Designing a minibinder against a DinB family protein

The target is a DinB family protein from Pedobacter frigiditerrae, or possibly one domain of it: MNPPQTQEYPEWGKTYIKLVEGDVIELLTQQASDFPNFINNLIEKGDYAYAPGKWTIKELIGHIIDTERILVYRLLCIARGEKAALPGFEEDDYVASAHFKDRSLFSFSEEFALMRKSNMYFINSLNEAELSNVGNANGKDMTARSLVFVLAGHILHHVNVIKERYL

The starting design is an 86-residue minibinder: GIVTHAEIVKKILKVLKKKVGEEQFKRLAEEFLGAGIKTDKDLQNAFTEVLRQADLPDKEKDKVIRVFNKLMRERKKSVKKAKKQQ

A model of the two together, with the target as the first chain:
């Protein structure tokens, strides 16, 4: 799958898409095991936050999982030709209501592994026409292709954040 | 000496033997011992798969993960020490 051209995504997508090197499908597939293993390696730090008011590692992992669901929902809608504007979401409100602190890290790592494996069947079903479809999410136009790259880059981004700020 | 993959597998199986029924333990042990582990990544993936199949509550699985992570840290230390002695 070729990378999206710059006009295919909004400025915020660049943060994630620029991190993706090589074959995005191979990277997405490898993340189904690599990210759960990364989560499990954080087991002793689940309740840690690097400063007051910052999310704990569990809250950040929960946010990553929520975001995967939302990004795949957007990908589905855009690939199916949806023209209605798709909503944004208030990340802090979702984390505040989710009770992520009560979850085991194995439950998070298993949830991501199963969710990504399921989504790879959907992603692999997409043809070039579907990937080129443009939709609107949170007031910004983007292609389905760009969202596939955002899915991979979002994981890379947050792994870097955890390594730089929480470890 | 070096903490080997085989030693880690055996120690994790001892932990699981105390936590699961005999028939499940036999299946988990066959899978873990037969996984063809060559690298630390192979060991991690095999461990995760064995743990996924274990009939344990998720919070009990977290306890097994803590043991595994400790053993992997010990292995990394032992490998580093052996390289210094070469």
């Amino acid at each position: 799958m070729n990378p999206p051209q710059t006009q295919e995504y909004p400025e915020w997508g660049k943060t994630y898409i620029k991190l993706v090197e090589g074959d995005v499908i191979e990277l997405l597939t490898q993340q189904a095991s690599d990210f759960p293993n990364f989560i499990n390696n954080l087991i002793e730090k689940g309740d840690y936050a690097y400063a007051p008011g910052k999310w704990t590692i569990k809250e950040l992992i929960g946010h990553i999982i929520d975001t995967e669901r939302i990004l795949v929902y957007r990908l589905l809608c855009i690939a199916r030709g949806e023209k209605a504007a798709l909503p944004g979401f208030e990340e802090d409100d979702y984390v505040a209501s989710a009770h992520f602190k009560d979850r085991s890290l194995f439950s998070f790592s298993e949830e991501f592994a199963l969710m990504r494996k399921s989504n790879m069947y959907f992603i692999n079903s997409l043809n070039e026409a579907e990937l080129s479809n443009v939709g609107n999410a949170n007031g910004k136009d983007m292609t389905a292709r760009s969202l596939v790259f955002v899915l991979a880059g979002h994981i890379l981004h947050h792994v870097n954040v955890i390594k730089e700020r929480y470890l | 000496g070096i903490v080997t993959h085989a030693e880690i597998v055996k120690k994790i199986l001892k932990v699981l033997k105390k936590k699961v029924g005999e028939e499940q333990f036999k299946r988990l042990a066959e899978e873990f011992l037969g996984a063809g582990i060559k690298t630390d990544k192979d060991l991690q993936n095999a461990f995760t798969e064995v743990l996924r199949q274990a009939d344990l509550p998720d919070k009990e699985k977290d306890k097994v993960i803590r043991v595994f992570n400790k053993l992997m840290r010990e292995r990394k230390k032992s490998v580093k020490k052996a390289k210094k002695q070469q």

The site spans two helical stretches of the target, one carrying Asp34, Asn37 and Asn40 and the other Phe106 and Glu110, along with the loop residues Ile43, Glu44 and Ser104. The binder meets it with its third and fourth helices. All structures and effects on binding described here are computed, not measured.

The first variant, D62E, is predicted to bind far better than the starting design. In the binder's fourth helix, Asp62 lies against target Ile43 and Ser104 and hydrogen bonds to the backbone of Leu105 and Phe106. Glu62 hydrogen bonds to Ser104 instead and touches both Ile43 and Phe106. Its extra methylene probably lets it cover nonpolar surface while still reaching a polar partner. D62E is carried forward.

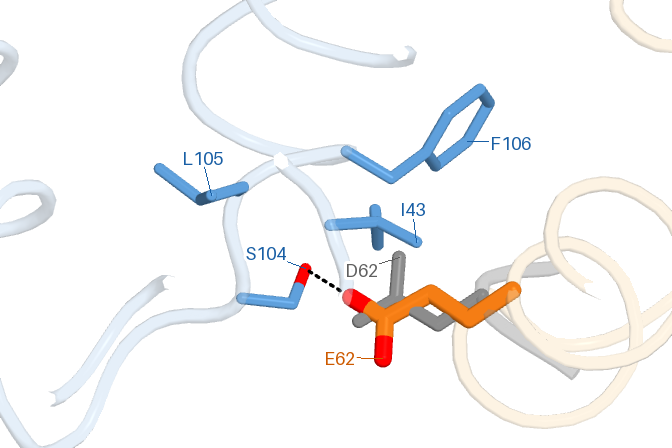
D62E beside Ile43, Ser104, Leu105 and Phe106, with the old side chain gray, the new one orange and target residues blue. The close-ups each come from a single predicted structure, whose polar contacts are dashed; some don't hold up in repeat predictions, and the text doesn't count them.

With L51A, the binder is predicted to bind worse than the best design so far. Leucine and alanine at this third-helix position both only graze target Phe106, so the contacts do not readily explain the loss.

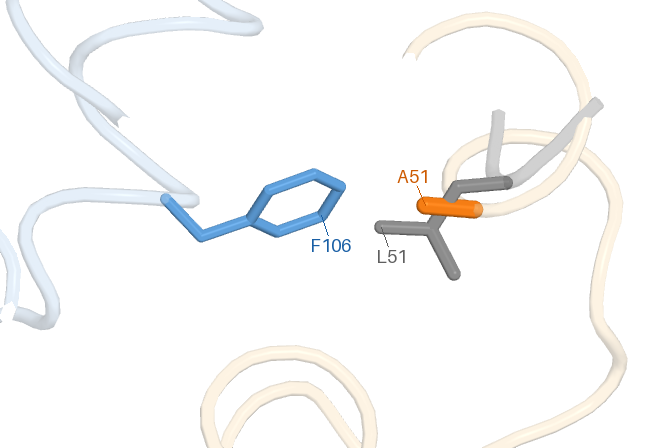
L51A and target Phe106.

K41L+R73D is predicted to bind worse. Two salt bridges disappear, from binder Lys41 to target Asp34 and from binder Arg73 to target Glu44, although binder Arg66 takes up the pairing with Glu44. Removing positive charge opposite acidic residues is a plausible cost, but the two replacements cannot be judged separately here.

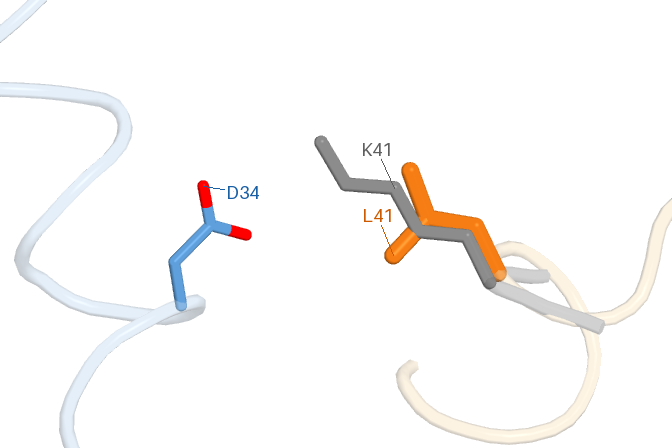
K41L and target Asp34.

Q44E also gives a variant predicted to bind worse. Gln44, in the binder's third helix, rests against target Asn37, whereas glutamate only brushes Asn37 and Asn41. A neutral amide may suit this patch better than a carboxylate, which is costlier to strip of water.

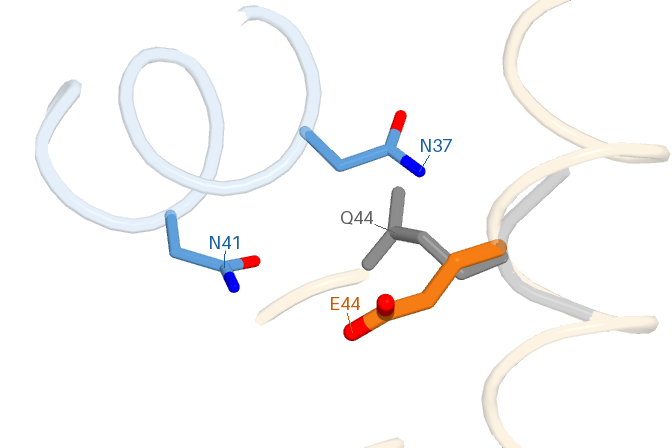
Q44E with target Asn37 and Asn41.

R73I leaves predicted binding about the same and is not kept. Isoleucine makes no lasting contact with the target, and binder Arg66 again takes over the salt bridge to target Glu44. Arg73 thus looks dispensable, which casts suspicion on K41L in the earlier pair, though an aspartate at 73 could carry its own penalty.

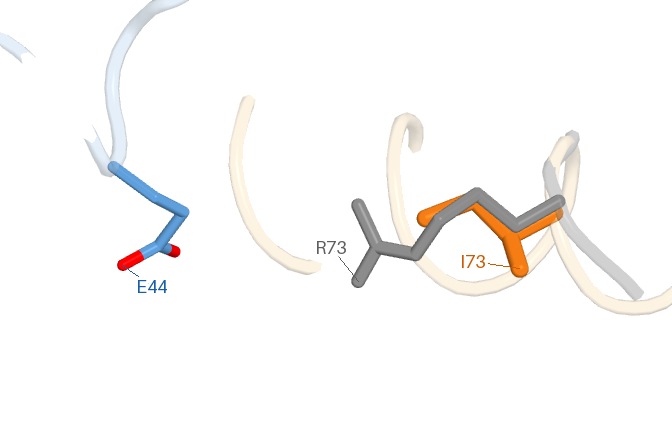
R73I and target Glu44.

The N69S variant is predicted to bind far worse. Asn69, in the binder's fourth helix, hydrogen bonds to the backbone of target Asn40. Serine loses that bond and scarcely meets target Asn41, probably because it is too short.

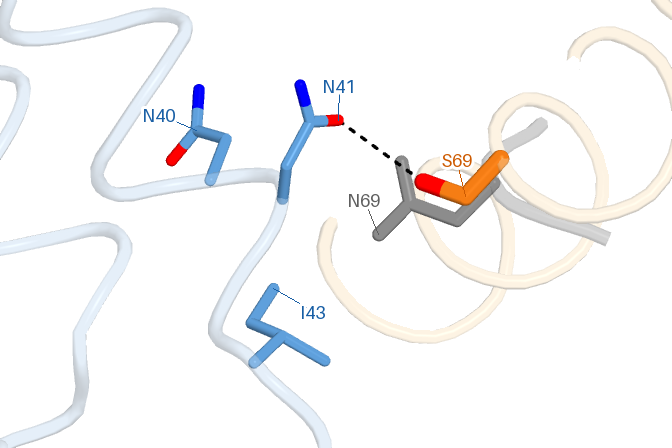
N69S with target Asn40, Asn41 and Ile43.

For R52K, the prediction is far worse binding. Arg52, in the binder's third helix, lies against target Glu110 and forms a salt bridge with it. Lysine keeps the charge but hardly reaches Glu110, suggesting that arginine's broad, flat end supplies something that charge alone does not.

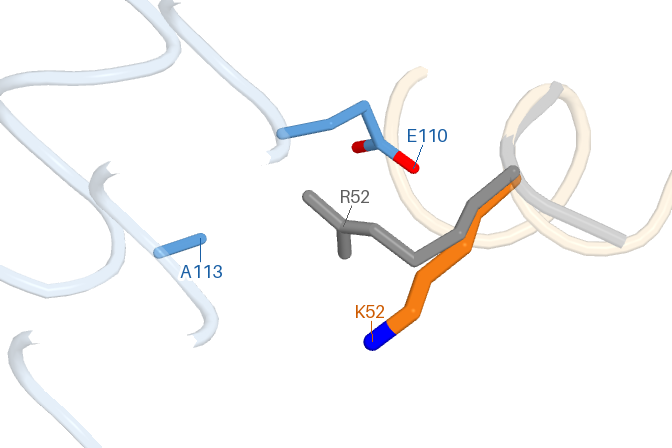
R52K with target Glu110 and Ala113.

E62S is predicted to bind worse. Serine gives up the hydrogen bond to target Ser104 and keeps only glancing contact with Ile43 and Phe106. Together with the aspartate result, this suggests that the position rewards reach.

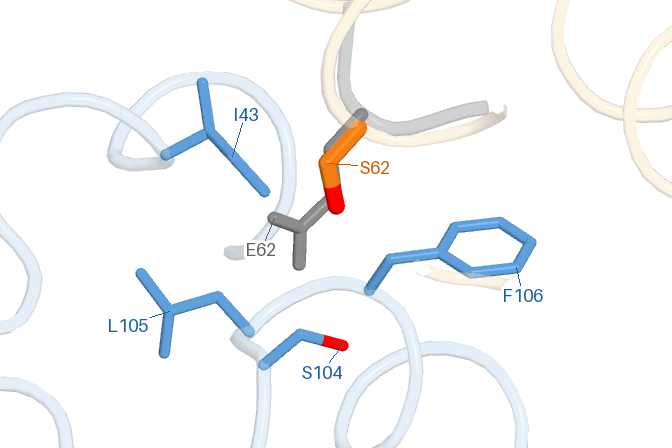
E62S with target Ile43, Ser104, Leu105 and Phe106.

The binder carrying K61R is predicted to bind worse. Either side chain lies against target Phe106 from the fourth helix, but with arginine, binder Asp58 and Glu62 lose contact with that ring while Leu51 gains it. The bulkier group may disturb how its neighbors fit.

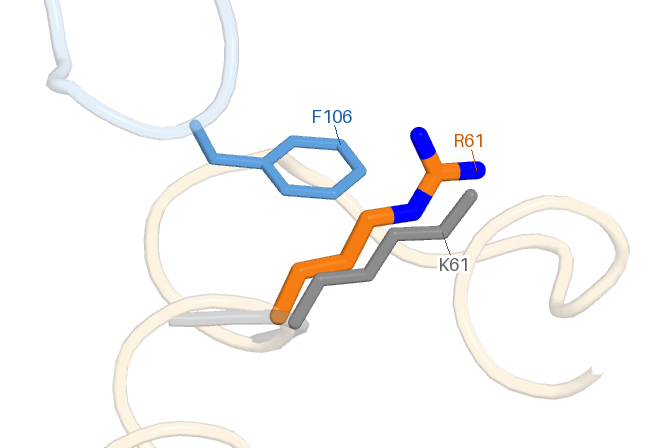
K61R and target Phe106.

Q44H+N69S is predicted to bind far worse. Binder Gln44 and Asn69, which meet target Asn37 and Asn40, are both replaced, and the complex cannot be modelled reliably enough to read new contacts. N69S is already very costly alone, so the effect of histidine remains unknown.

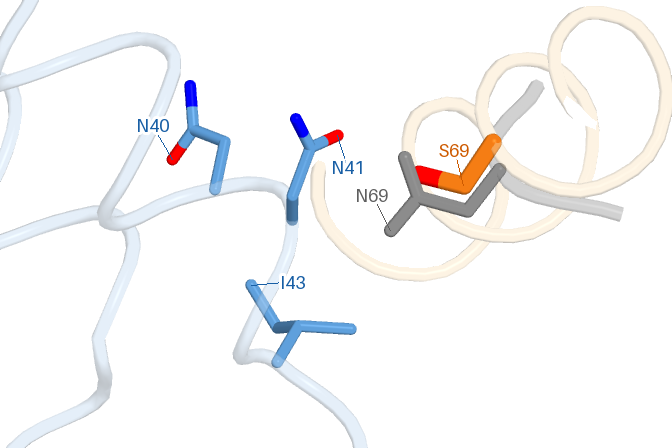
N69S, from Q44H+N69S, with target Asn40, Asn41 and Ile43.

With N69Q, the variant is predicted to bind far worse. Glutamine retains the hydrogen bond to the backbone of target Asn40 and adds contact with Asn41, while binder Arg73 loses its salt bridge. Since that bridge seems dispensable, the contacts explain little. With both shorter and longer side chains faring badly, asparagine's exact geometry may be what matters.

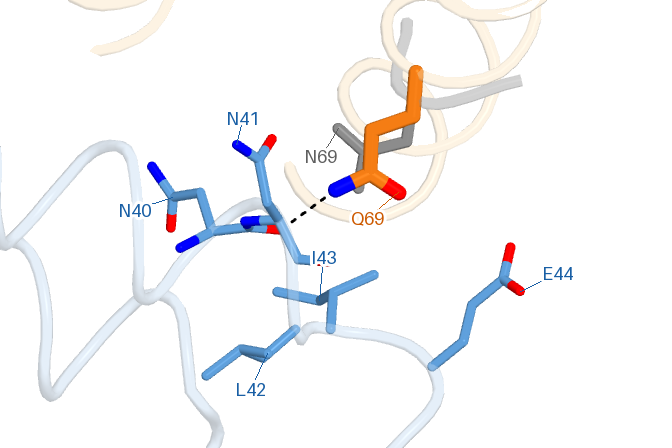
N69Q with target Asn40, Asn41, Leu42, Ile43 and Glu44.

R52A is predicted to bind far worse. Alanine gives up both the salt bridge and the close fit against target Glu110, and binder Glu62 slips off Phe106. A methyl group presumably leaves too much of this surface uncovered.

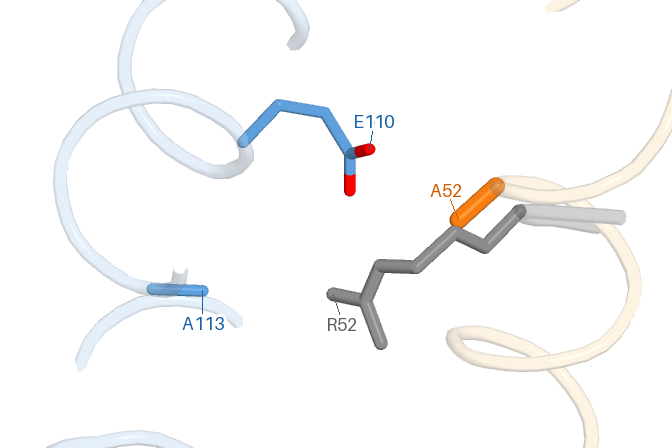
R52A with target Glu110 and Ala113.

The R52F variant is predicted to bind better. Phenylalanine cannot form arginine's salt bridge, but its ring spreads across target Phe106, Ser109, Glu110 and Ala113. Binder Leu51 also settles against Phe106, Asp58 replaces Glu62 as the hydrogen-bond partner of target Ser104, and Arg73 lets go of target Glu44. Broad coverage by a flat group appears to count for more than charge at 52, which fits the lysine and alanine results. R52F joins D62E in the best design so far.

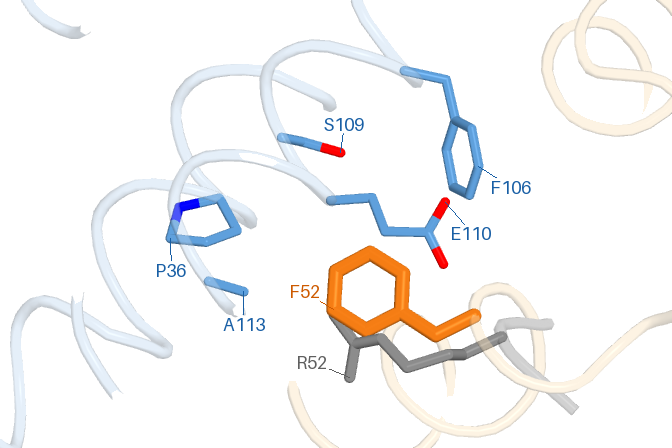
R52F with target Pro36, Phe106, Ser109, Glu110 and Ala113.

L51M+K59E is predicted to bind better, and both replacements are carried forward. Binder Met51 lies against target Phe106 as leucine does, while neither lysine nor glutamate at binder position 59 makes steady contact with the target. Flexible methionine may fit the ring more closely, or the charge reversal may help from a distance. Neither can be credited alone.

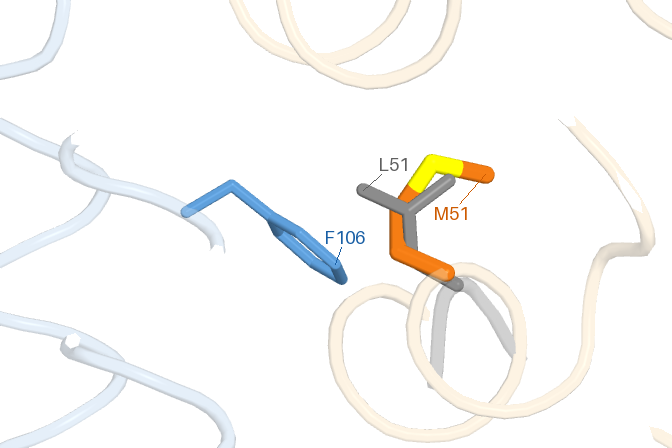
L51M and target Phe106.

For T48S+R66M, the binder is predicted to bind far worse. Binder Ser48 keeps threonine's hydrogen bond to target Asn37, and Met66 keeps arginine's contact with target Glu44 while adding Ile43. However, binder Phe52 shifts off Phe106, Ser109 and Ala113 toward target Leu114. That displacement may account for the loss, and either replacement could be behind it.

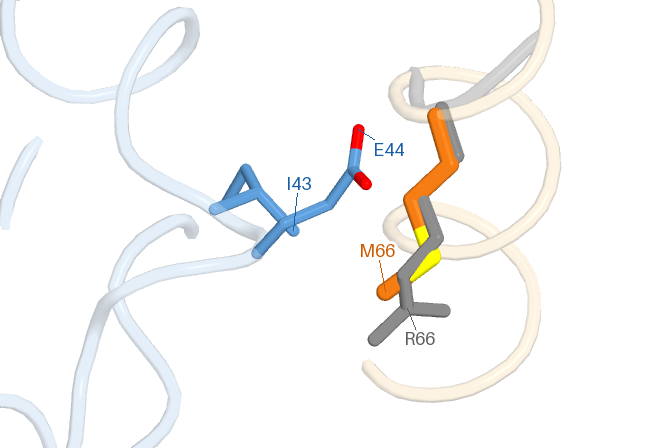
R66M with target Ile43 and Glu44.

M51Q is predicted to bind worse. Glutamine is similar in length to methionine and still lies against target Phe106, so polarity is the likely difference. Alongside the alanine result, this points to a need for a sizeable nonpolar side chain at 51.

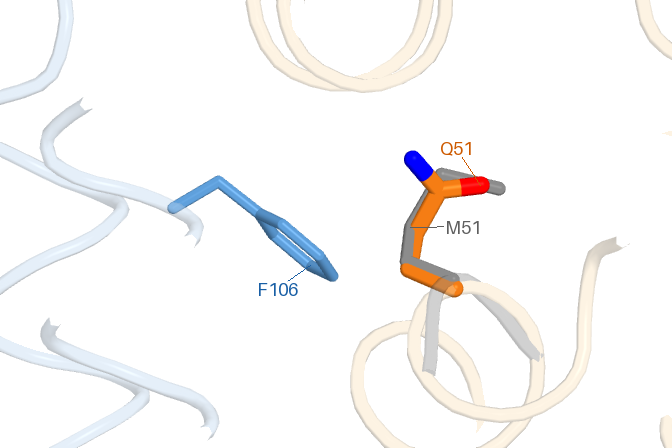
M51Q and target Phe106.

F52L+R66P is predicted to bind far worse, and no reliable model of the complex emerges. Leucine removes the binder's ring from the patch around target Ser109 and Ala113, while proline replaces the arginine touching target Glu44 and may distort the fourth helix. Their separate effects are unknown.

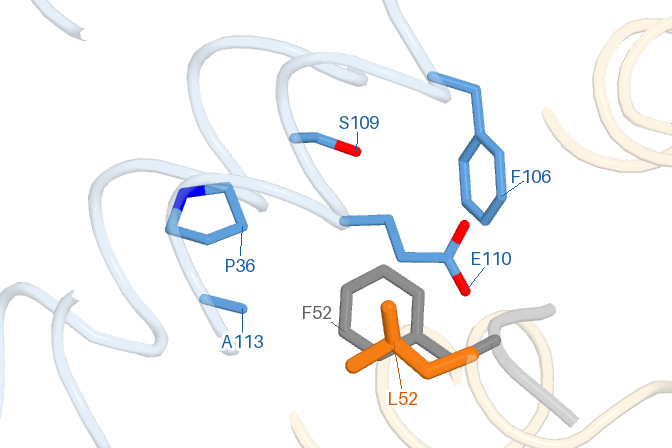
F52L with target Pro36, Phe106, Ser109, Glu110 and Ala113.

The best design overall carries L51M+R52F+K59E+D62E, has a confidently modelled interface and is predicted to bind far better than the start. Its sequence is: GIVTHAEIVKKILKVLKKKVGEEQFKRLAEEFLGAGIKTDKDLQNAFTEVMFQADLPDEEKEKVIRVFNKLMRERKKSVKKAKKQQ

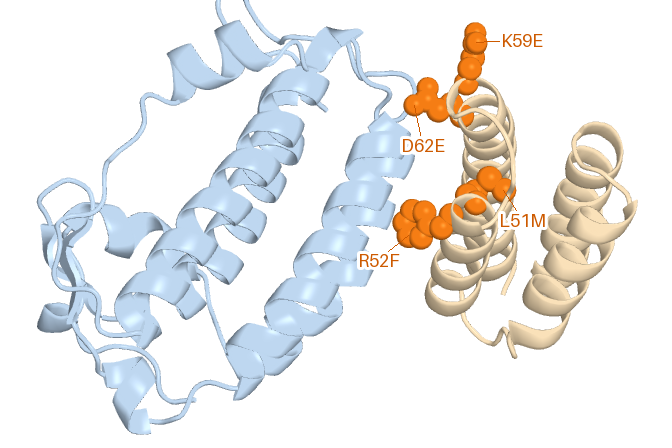
The final complex, with the target pale blue, the binder pale orange and the side chains that differ from the start as orange spheres.

The predictions favor a binder that closely surrounds target Phe106. That means a broad aromatic ring at binder position 52 extending toward Ala113, a sizeable nonpolar side chain at 51, lysine over arginine at 61, and glutamate at 62 reaching toward Ile43 and the backbone of Leu105 and Phe106. Binder Ile65 also lies against Phe106 and Asp58 bonds to target Ser104, though neither is varied here.

On the polar side, the predictions favor asparagine at binder position 69 for the backbone of target Asn40, and neutral glutamine at 44 beside target Asn37, which also bonds to binder Asn45 and Thr48. Binder Lys41, Thr48 and Arg66 are sensible to keep, though the evidence comes only from paired replacements, while Arg73 appears optional. The changes to avoid are small side chains at 51, 52 or 62, lysine at 52, a polar residue at 51, an acid at 44, and a longer or shorter side chain at 69.